# Reading a minibinder interface on a DUF6894 protein

One arginine of the target meets three side chains of the starting binder: two acidic residues pair with its charge, and a leucine lies against it. The target is a DUF6894 family protein from an unclassified Bradyrhizobium, and the 70-residue minibinder engages it mainly through helix 3, with help from helix 1.

Target sequence: MILGHSFSMPHYHFELANGHRIPDPRGLHCKDNDDAIAKAHQIAHAMAFEVGETPRCLVVVDDEGNDLCKVPIAPAP

Starting binder: MSEIEYAYEQFERELEKAAKESGEEISEEEADNIFKRLANTFVKITGLSIEDLRLLFFLFYRLYRLAREQ

In silico complex, binder last:
């Protein structure tokens, strides 16, 4: 057991996109890429009631700066 | 270093203060009230529209909640 290490929990950022990207200065530790993507869908779903009429996306970024996924923030019709 | 980081830190501080005072997790309604108190200041600081700032703070609230669930 390695005490004091977060070595199994990669770090991800969730950026709001609306023509430009707004950085996420905190981010979130997630189990893996699939977990981060699932959390992005969860957040986007929760934000759907707040987004108004202008479409926006949530972009999942790994700790190497790669865009893993773009999740639209939109209410169901 | 950025205005966005400063906004997040101030919002998180207010969330933590409110959670301490209530003894329970902060609701969406309480987070929205905190946003309303900070909005005028952060519109000026960040240059974001009020719509974008509201969404950004709601995103911050969700990240705050998910981090506490870990």
């Amino acid at each position: 057991m390695i005490l004091g290490h977060s070595f199994s929990m990669p770090h991800y950022h969730f950026e709001l996109a609306n023509g430009h990207r707004i950085p996420d200065p905190r981010g979130l530790h997630c189990k893996d890429n699939d977990d981060a993507i699932a959390k992005a869908h969860q957040i986007a779903h929760a934000m759907a009631f707040e987004v108004g009429e202008t479409p926006r996306c949530l972009v999942v970024v790994d700790d190497e700066g790669n865009d893993l996924c773009k999740v639209p923030i939109a209410p169901a019709p | 270093m950025s205005e966005i980081e400063y906004a997040y830190e101030q919002f998180e501080r207010e969330l933590e203060k409110a959670a301490k005072e209530s003894g329970e997790e902060i609701s969406e309604e309480e987070a929205d009230n905190i946003f309303k108190r900070l909005a005028n200041t952060f519109v000026k600081i960040t240059g974001l529209s009020i719509e974008d700032l509201r969404l950004l703070f709601f995103l911050f609230y969700r990240l705050y909640r998910l981090a506490r669930e870990q």

All structures here are models, and every effect on binding comes from calculation rather than experiment. Each mutant is made from, and compared with, the best design so far, called the incumbent. Edited residues belong to the binder, and the residues they touch belong to the target.

## The middle and end of helix 3

Binder Leu55 touches target Met47, Glu50, Val51 and Arg56, while Tyr64 has no stable partner. What do Leu55→Phe and Tyr64→Trp do?

Result: The mutant is predicted to bind better and becomes the incumbent. Phe55 gives up Val51 but reaches Leu16 and Ile73. Trp64 makes no lasting contact, so the ring's wider nonpolar reach at 55 is the likelier cause.

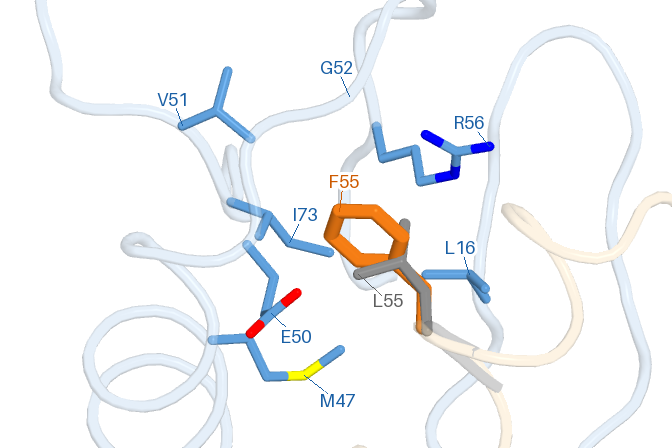
Leu55→Phe, with the old side chain gray, the new one orange and target residues, including Leu16, Met47 and Ile73, blue. Dashes in these pictures mark polar contacts in a single prediction; some don't hold up in repeat predictions, and the text doesn't count them.

Tyr8 rests on target Pro25 and Arg26, Phe55 covers the Leu16–Met47–Ile73 patch, and Gln70 hydrogen-bonds to the His29 backbone. How do Tyr8→Thr, Phe55→His and Gln70→Met fare?

Result: Predicted binding is far worse. His55 hydrogen-bonds to Arg56 but leaves Met47, Glu50 and Ile73. Thr8 loses Arg26, and Met70 exchanges the backbone bond for packing. A polar ring may suit the greasy patch poorly, though any of the edits could contribute.

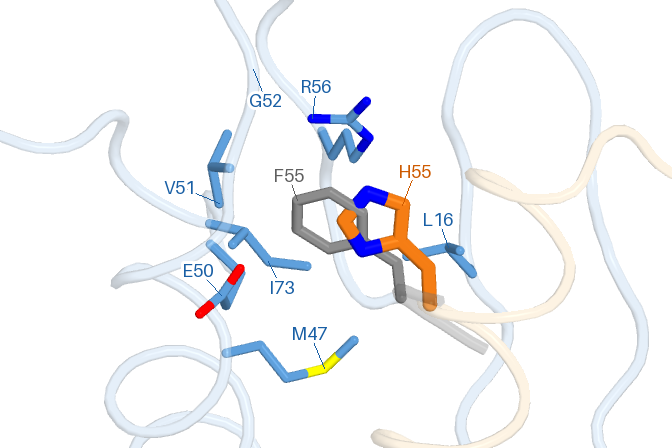
Phe55→His among target Leu16, Met47, Arg56 and Ile73.

Leu63 leans on target Phe14. What follows from Leu63→Gln, with Tyr8→Glu beside Pro25 and Arg26 and Gln70→Tyr beside His29?

Result: This mutant is predicted to bind far worse. Gln63 keeps Phe14 and bonds to Asp24, but Glu8 brings a like charge near that aspartate, and Tyr70 touches only Met9. Repulsion and the burial of a polar amide are plausible costs.

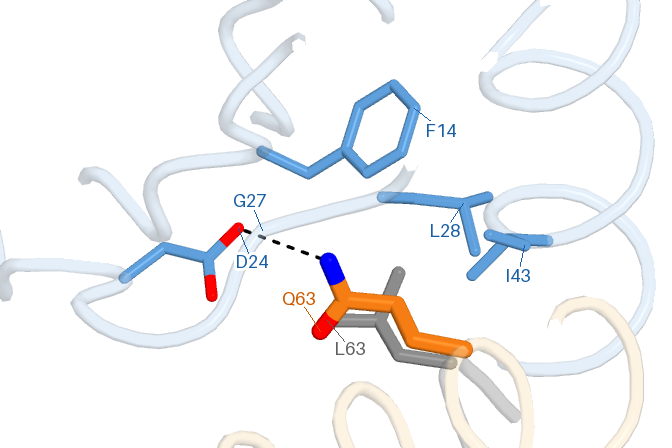
Leu63→Gln with target Phe14, Asp24 and Leu28.

Glu51 and Arg54 form salt bridges with target Arg56 and Glu50, respectively, next to Phe55 on its patch. What happens with Glu51→Lys, Arg54→Tyr and Phe55→Tyr?

Result: The prediction hardly moves, and the incumbent stays. Tyr54 has no stable contact, but Lys51 takes over the bridge to Glu50. Tyr55 retains the ring's contacts and bonds to the Glu50 backbone, so gains may offset losses.

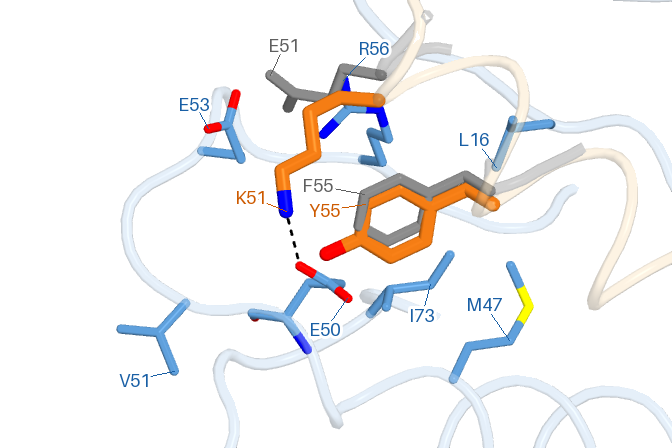
Phe55→Tyr and Glu51→Lys near target Met47, Glu50, Glu53 and Arg56.

Arg62 lies across target Ile43 and Ala46, and Leu63 meets Phe14. How does the design respond to Arg62→Val and Leu63→Tyr?

Result: It is predicted to bind much worse. Val62 loses Ala46, while Tyr63 adds Gly27, Leu28, Ile43 and a hydrogen bond to Asp24. Binder Ile4 and Leu48 lose target Ile22, suggesting that the bulky ring shifts how the binder sits.

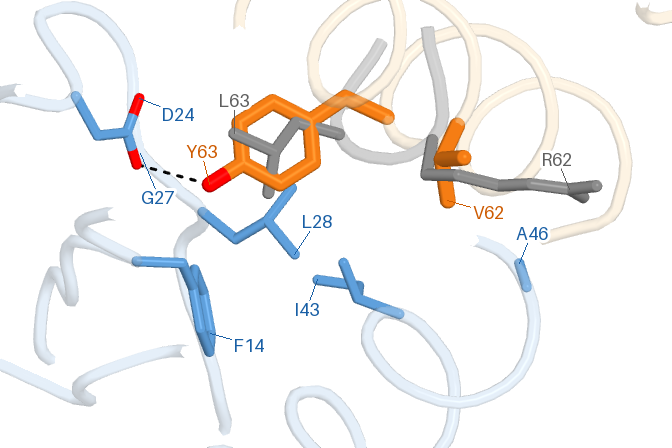
Leu63→Tyr and Arg62→Val with target Phe14, Asp24, Ile43 and Ala46.

## Helix 1 and the rim

Tyr8 touches target Pro25 and Arg26, Glu51 pairs with Arg56, and Gln70 bonds to His29. What is the effect of Tyr8→His, Glu51→Asn and Gln70→Trp?

Result: Far worse binding is predicted. His8 keeps both partners, but Asn51 only grazes Arg56, and Trp70 lies against Lys31 and Lys39 without the backbone bond. The polar links lost at both ends of helix 3 may add up.

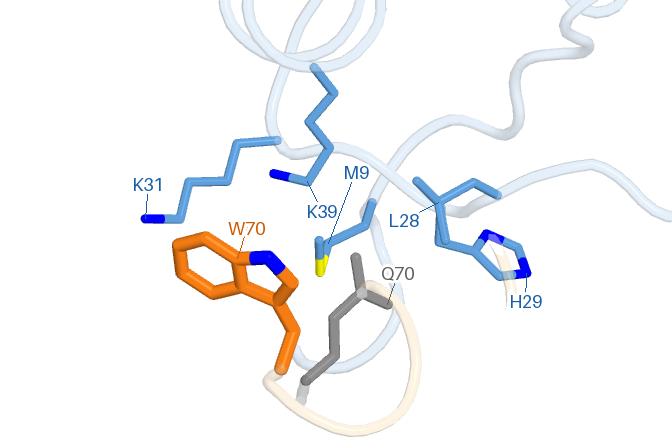
Gln70→Trp near target His29, Lys31 and Lys39.

Ile4 contacts target Ile22 and Pro25, Tyr8 covers Pro25 and Arg26, and Glu12 pairs with Arg26. What comes of Ile4→Val, Tyr8→Arg and Glu12→Asp?

Result: The mutant is predicted to bind worse. Asp12 keeps its bridge, but Val4 loses Pro25. Arg8 pairs with Asp24 while approaching the positive Arg26, which may cancel the benefit.

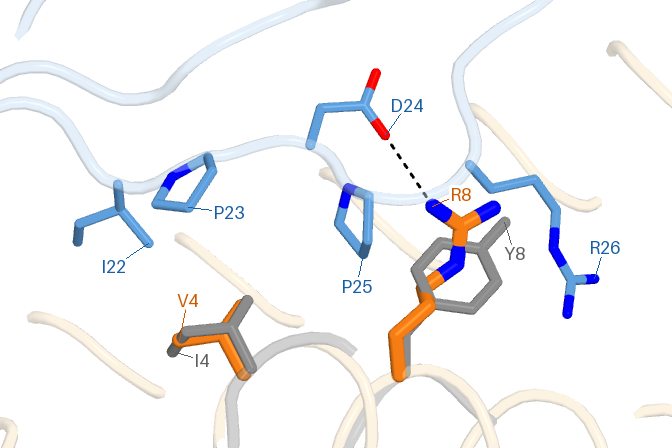
Tyr8→Arg and Ile4→Val along the target loop from Ile22 to Arg26.

Glu5 touches target Pro25, Leu56 touches Ile22, and Arg62 spans Ile43 and Ala46. How do Glu5→His, Leu56→Phe and Arg62→Lys compare?

Result: Modelled binding is worse. His5 keeps Pro25 and Phe56 now reaches it, while binder Ile4 and Phe60 lose it, perhaps crowded out. Lys62 no longer meets Ala46, another possible cost.

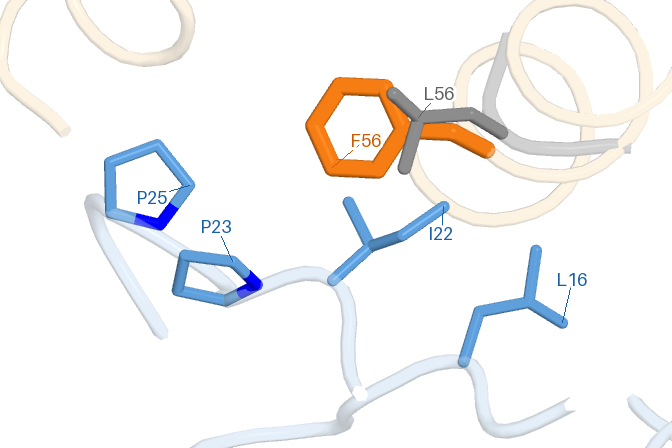
Leu56→Phe beside target Leu16, Ile22 and Pro25.

Glu5 sits against target Pro25, and Glu28 in helix 2 just brushes Phe49. What about Glu5→Arg with Glu28→Asp?

Result: Binding is predicted to be about the same, and neither edit is kept. Asp28 has no stable partner. Arg5 bonds to the Pro25 backbone and binder Tyr8 to target Arg26, but binder Glu12 loses its salt bridge, possibly an even trade.

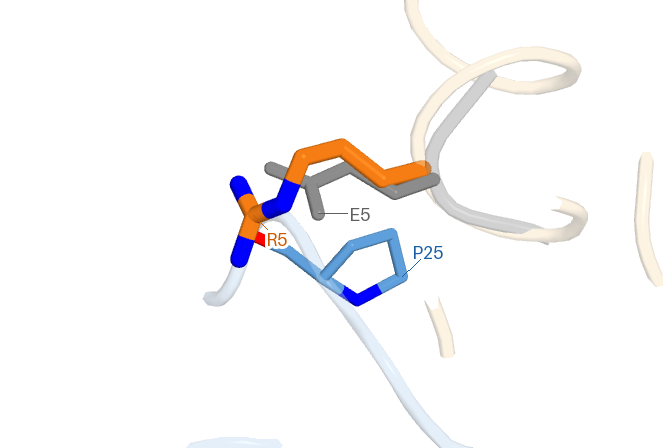
Glu5→Arg next to target Pro25.

## The central face of helix 3

Phe55 covers target Leu16, Met47 and Ile73, and Leu56 meets Ile22. What do Phe55→Glu and Leu56→Val bring?

Result: The pair is predicted to bind far worse. Val56 keeps Ile22, but Glu55 abandons the patch for a salt bridge with Arg56, while binder Glu51 loses its own. Packing seems to be sacrificed merely to relocate a charge pair.

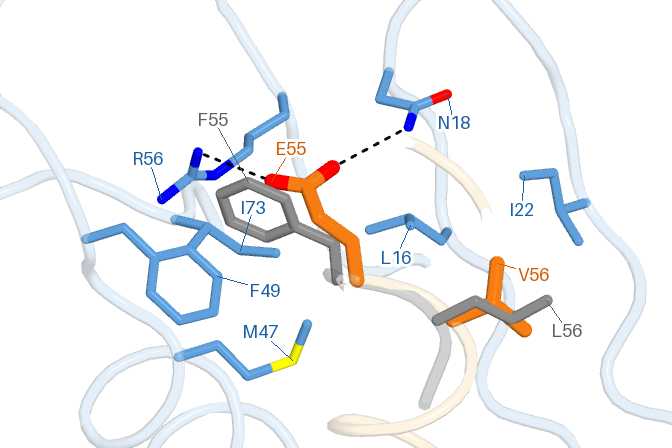
Phe55→Glu and Leu56→Val with target Leu16, Ile22, Met47 and Arg56.

With Phe55 on that same patch and Leu63 on target Phe14, how do Phe55→Ala and Leu63→Ile turn out?

Result: Predicted binding is essentially unchanged, so the incumbent remains. Ala55 touches only Val51 and Arg56, and Ile63 keeps Phe14. Binder Glu51 and Arg54 trade salt bridges for backbone hydrogen bonds with target Arg56 and Glu50. A closer approach may make up for the missing ring.

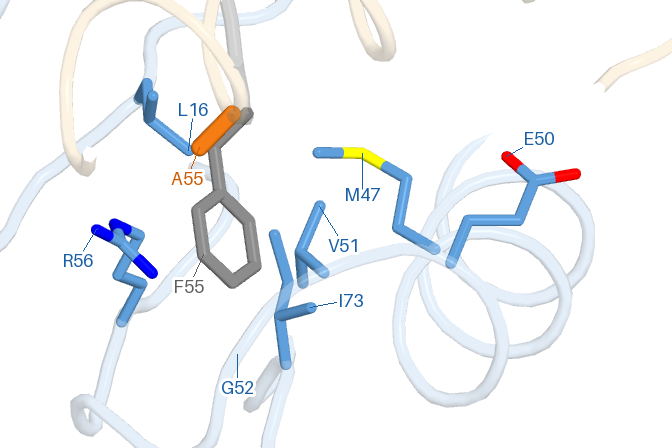
Phe55→Ala among target Leu16, Met47, Val51 and Arg56.

Glu51 pairs with target Arg56, Leu59 nestles against Phe14, Met47 and Leu58, and Arg62 touches Ile43 and Ala46. What follows from Glu51→Asp, Leu59→Asn and Arg62→Phe?

Result: This mutant is predicted to bind better, and all three edits carry forward. Asp51 makes only glancing contact, but Asn59 hydrogen-bonds to the Phe14 backbone, and Phe62 covers Ile43, Ala46 and Met47. Satisfying a strand's backbone and covering a nonpolar helix face could both help; neither is tested alone.

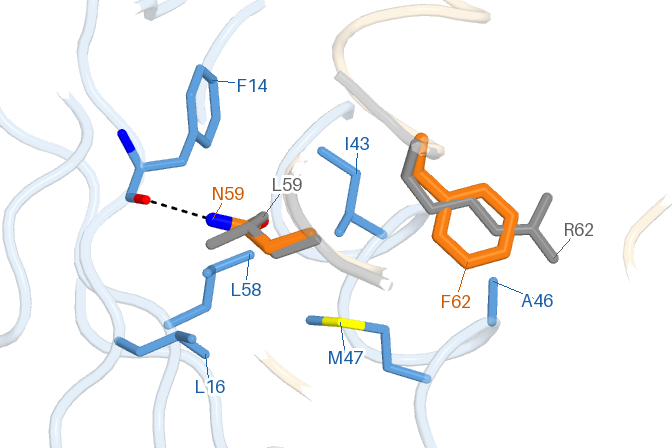
Leu59→Asn and Arg62→Phe with target Phe14, Ile43, Ala46 and Met47.

## Helix 2 and its neighbours

Neither Glu29 nor Glu30 has a lasting contact with the target. What do Glu29→Arg and Glu30→Asp do?

Result: The mutant is predicted to bind much as before and is not kept. Both new residues also stay off the target, which probably explains why even a charge reversal matters little.

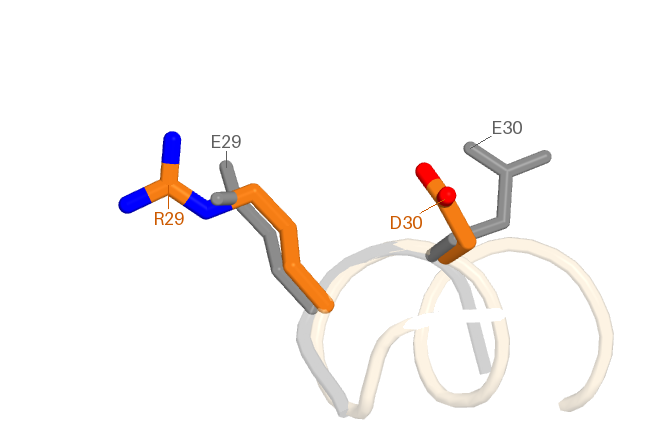
Glu29→Arg and Glu30→Asp, with no target residue near enough to draw.

Tyr8 now touches target Asp24, Pro25 and Arg26, Glu28 has no stable partner, and Phe55 meets Leu16, Met47, Phe49, Arg56 and Ile73. How do Tyr8→Ser, Glu28→Thr and Phe55→Ala fare?

Result: Better binding is predicted, making this the incumbent. Ser8 keeps only Pro25 and Ala55 only Arg56, while Thr28 meets Glu50. Binder Asp51 gains a backbone hydrogen bond with target Arg56, and binder Asp52 and Arg54 bond to His20 and the Glu50 backbone, respectively. As in the earlier alanine mutant, less bulk may let helix 3 settle closer.

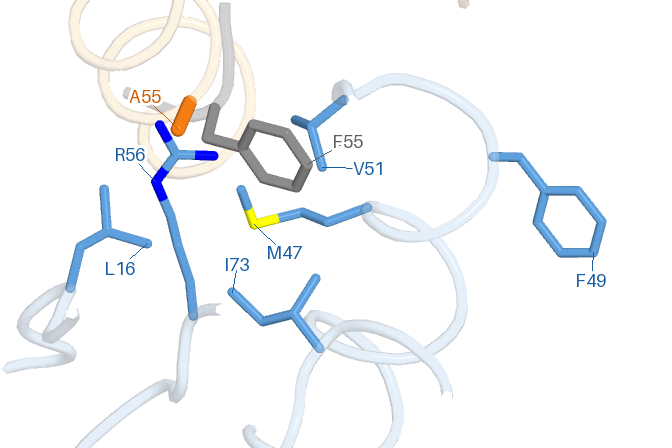
Phe55→Ala with target Leu16, Met47, Phe49 and Arg56.

## Helix 3 along the target loop

Asp51 has its backbone bond with target Arg56, and Leu63 now sits among Phe14, Leu28 and Ile43. What happens with Asp51→Glu and Leu63→Tyr?

Result: The design is predicted to bind far worse. Glu51 adds a hydrogen bond to Thr54, and Tyr63 bonds to Asp24 and the Gly27 backbone. However, binder Ser8, Leu66 and Gln70 lose Pro25, Leu28 and His29, respectively. Both Tyr63 mutants fare badly, suggesting that the ring is too large here.

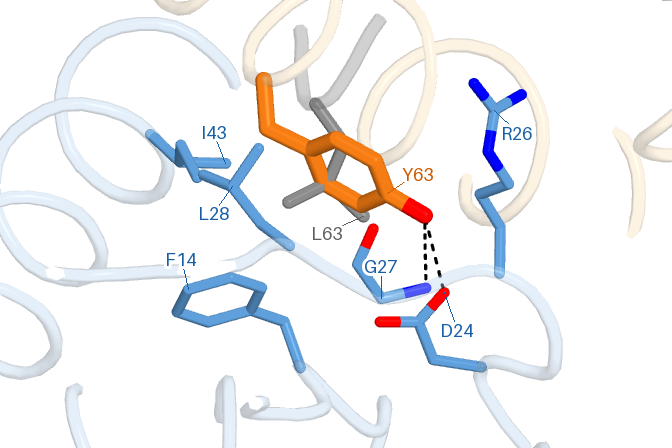
Leu63→Tyr among target Phe14, Asp24, Gly27 and Leu28.

Phe60 leans on target Arg26, and Asp51 bonds to Arg56. What is the effect of Asp51→Met and Phe60→Met?

Result: Computed binding stays level, and the incumbent holds. Met60 moves to Asp24 and Pro25. Met51 preserves the backbone bond, which apparently needs no acidic side chain.

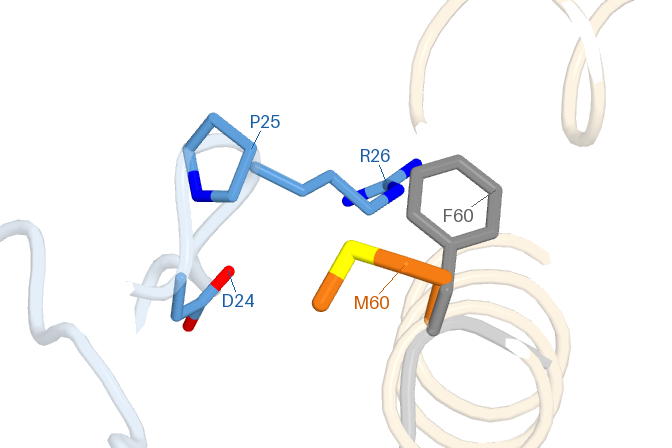
Phe60→Met beside target Asp24, Pro25 and Arg26.

Asn59 bonds to target Phe14, Phe60 touches Arg26, and Leu66 meets Leu28, Lys39 and Ile43. What comes of Asn59→His, Phe60→Leu and Leu66→Ala?

Result: Predicted binding falls sharply. His59 keeps the backbone bond and adds packing, Leu60 has no lasting contact, and Ala66 retains only Leu28. Binder Asp52 also loses its bond to His20. Crowding at 59 or a gap at 66 could be responsible.

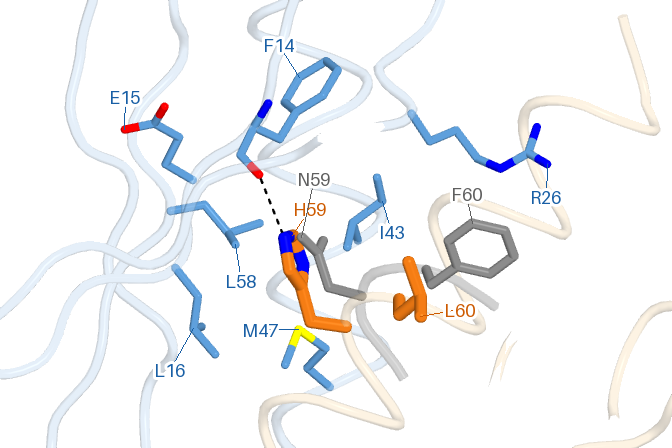
Asn59→His and Phe60→Leu with target Phe14, Leu16, Arg26 and Met47.

Glu5 rests on target Pro25, Phe60 on Arg26, and Leu66 on Leu28, Lys39 and Ile43. How do Glu5→Arg, Phe60→Leu and Leu66→Ile turn out?

Result: The mutant is predicted to bind about as well as the incumbent, which stays. Arg5 keeps Pro25, Leu60 skims the loop, and Ile66 holds all three partners and adds Gln42. Binder Gln70 loses its His29 bond. Since Leu60 is tolerated here, the previous loss more likely arises at 59 or 66.

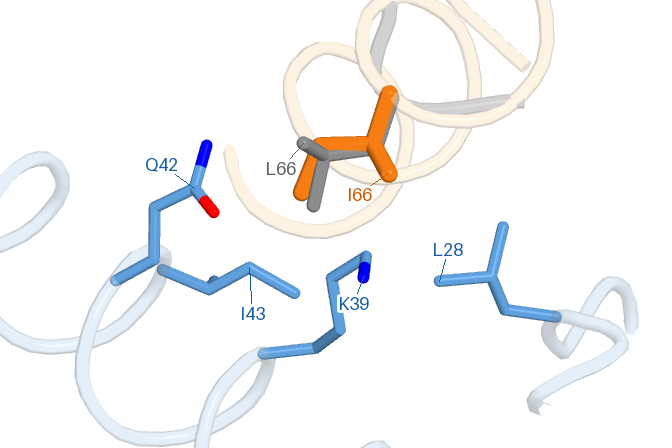
Leu66→Ile with target Leu28, Lys39, Gln42 and Ile43.

## The whole interface

The best design carries Tyr8→Ser, Glu28→Thr, Glu51→Asp, Leu55→Ala, Leu59→Asn, Arg62→Phe and Tyr64→Trp. It is predicted to bind far better than the start, and its interface is modelled with confidence.

Final binder: MSEIEYASEQFERELEKAAKESGEEISTEEADNIFKRLANTFVKITGLSIDDLRALFFNFYFLWRLAREQ

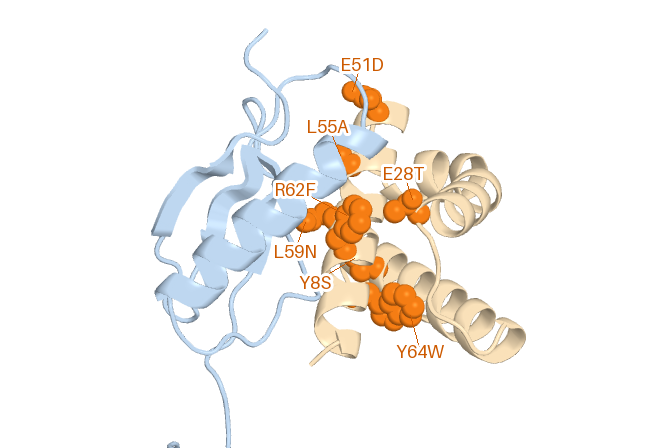
The final complex, with the target pale blue, the binder pale orange and side chains that differ from the start as orange spheres.

The predictions favor a nonpolar face on binder helix 3: phenylalanine at 62 over target Ile43, Ala46 and Met47, and leucine or isoleucine at 63 and 66, near target Phe14 and Leu28. Beside it they favor hydrogen bonds to the target backbone, from Asn59, Arg54 and position 51, with binder Asp52 pairing with target Arg56. Position 55 accepts either a phenyl ring that covers the nonpolar patch or an alanine that seems to make room for those bonds. Binder positions 5, 51 and 60 tolerate some variety, and serine suffices at 8.

The predictions disfavor mutants with histidine or glutamate at 55, glutamine or tyrosine at 63, a charge at 8, or less coverage of the target helix from 62 or 66. Every mutant replacing Leu56 or Gln70 also loses ground. Because the edits come in groups, these preferences are inferences, but they suggest avoiding any extra contact that unseats the rest of the binder.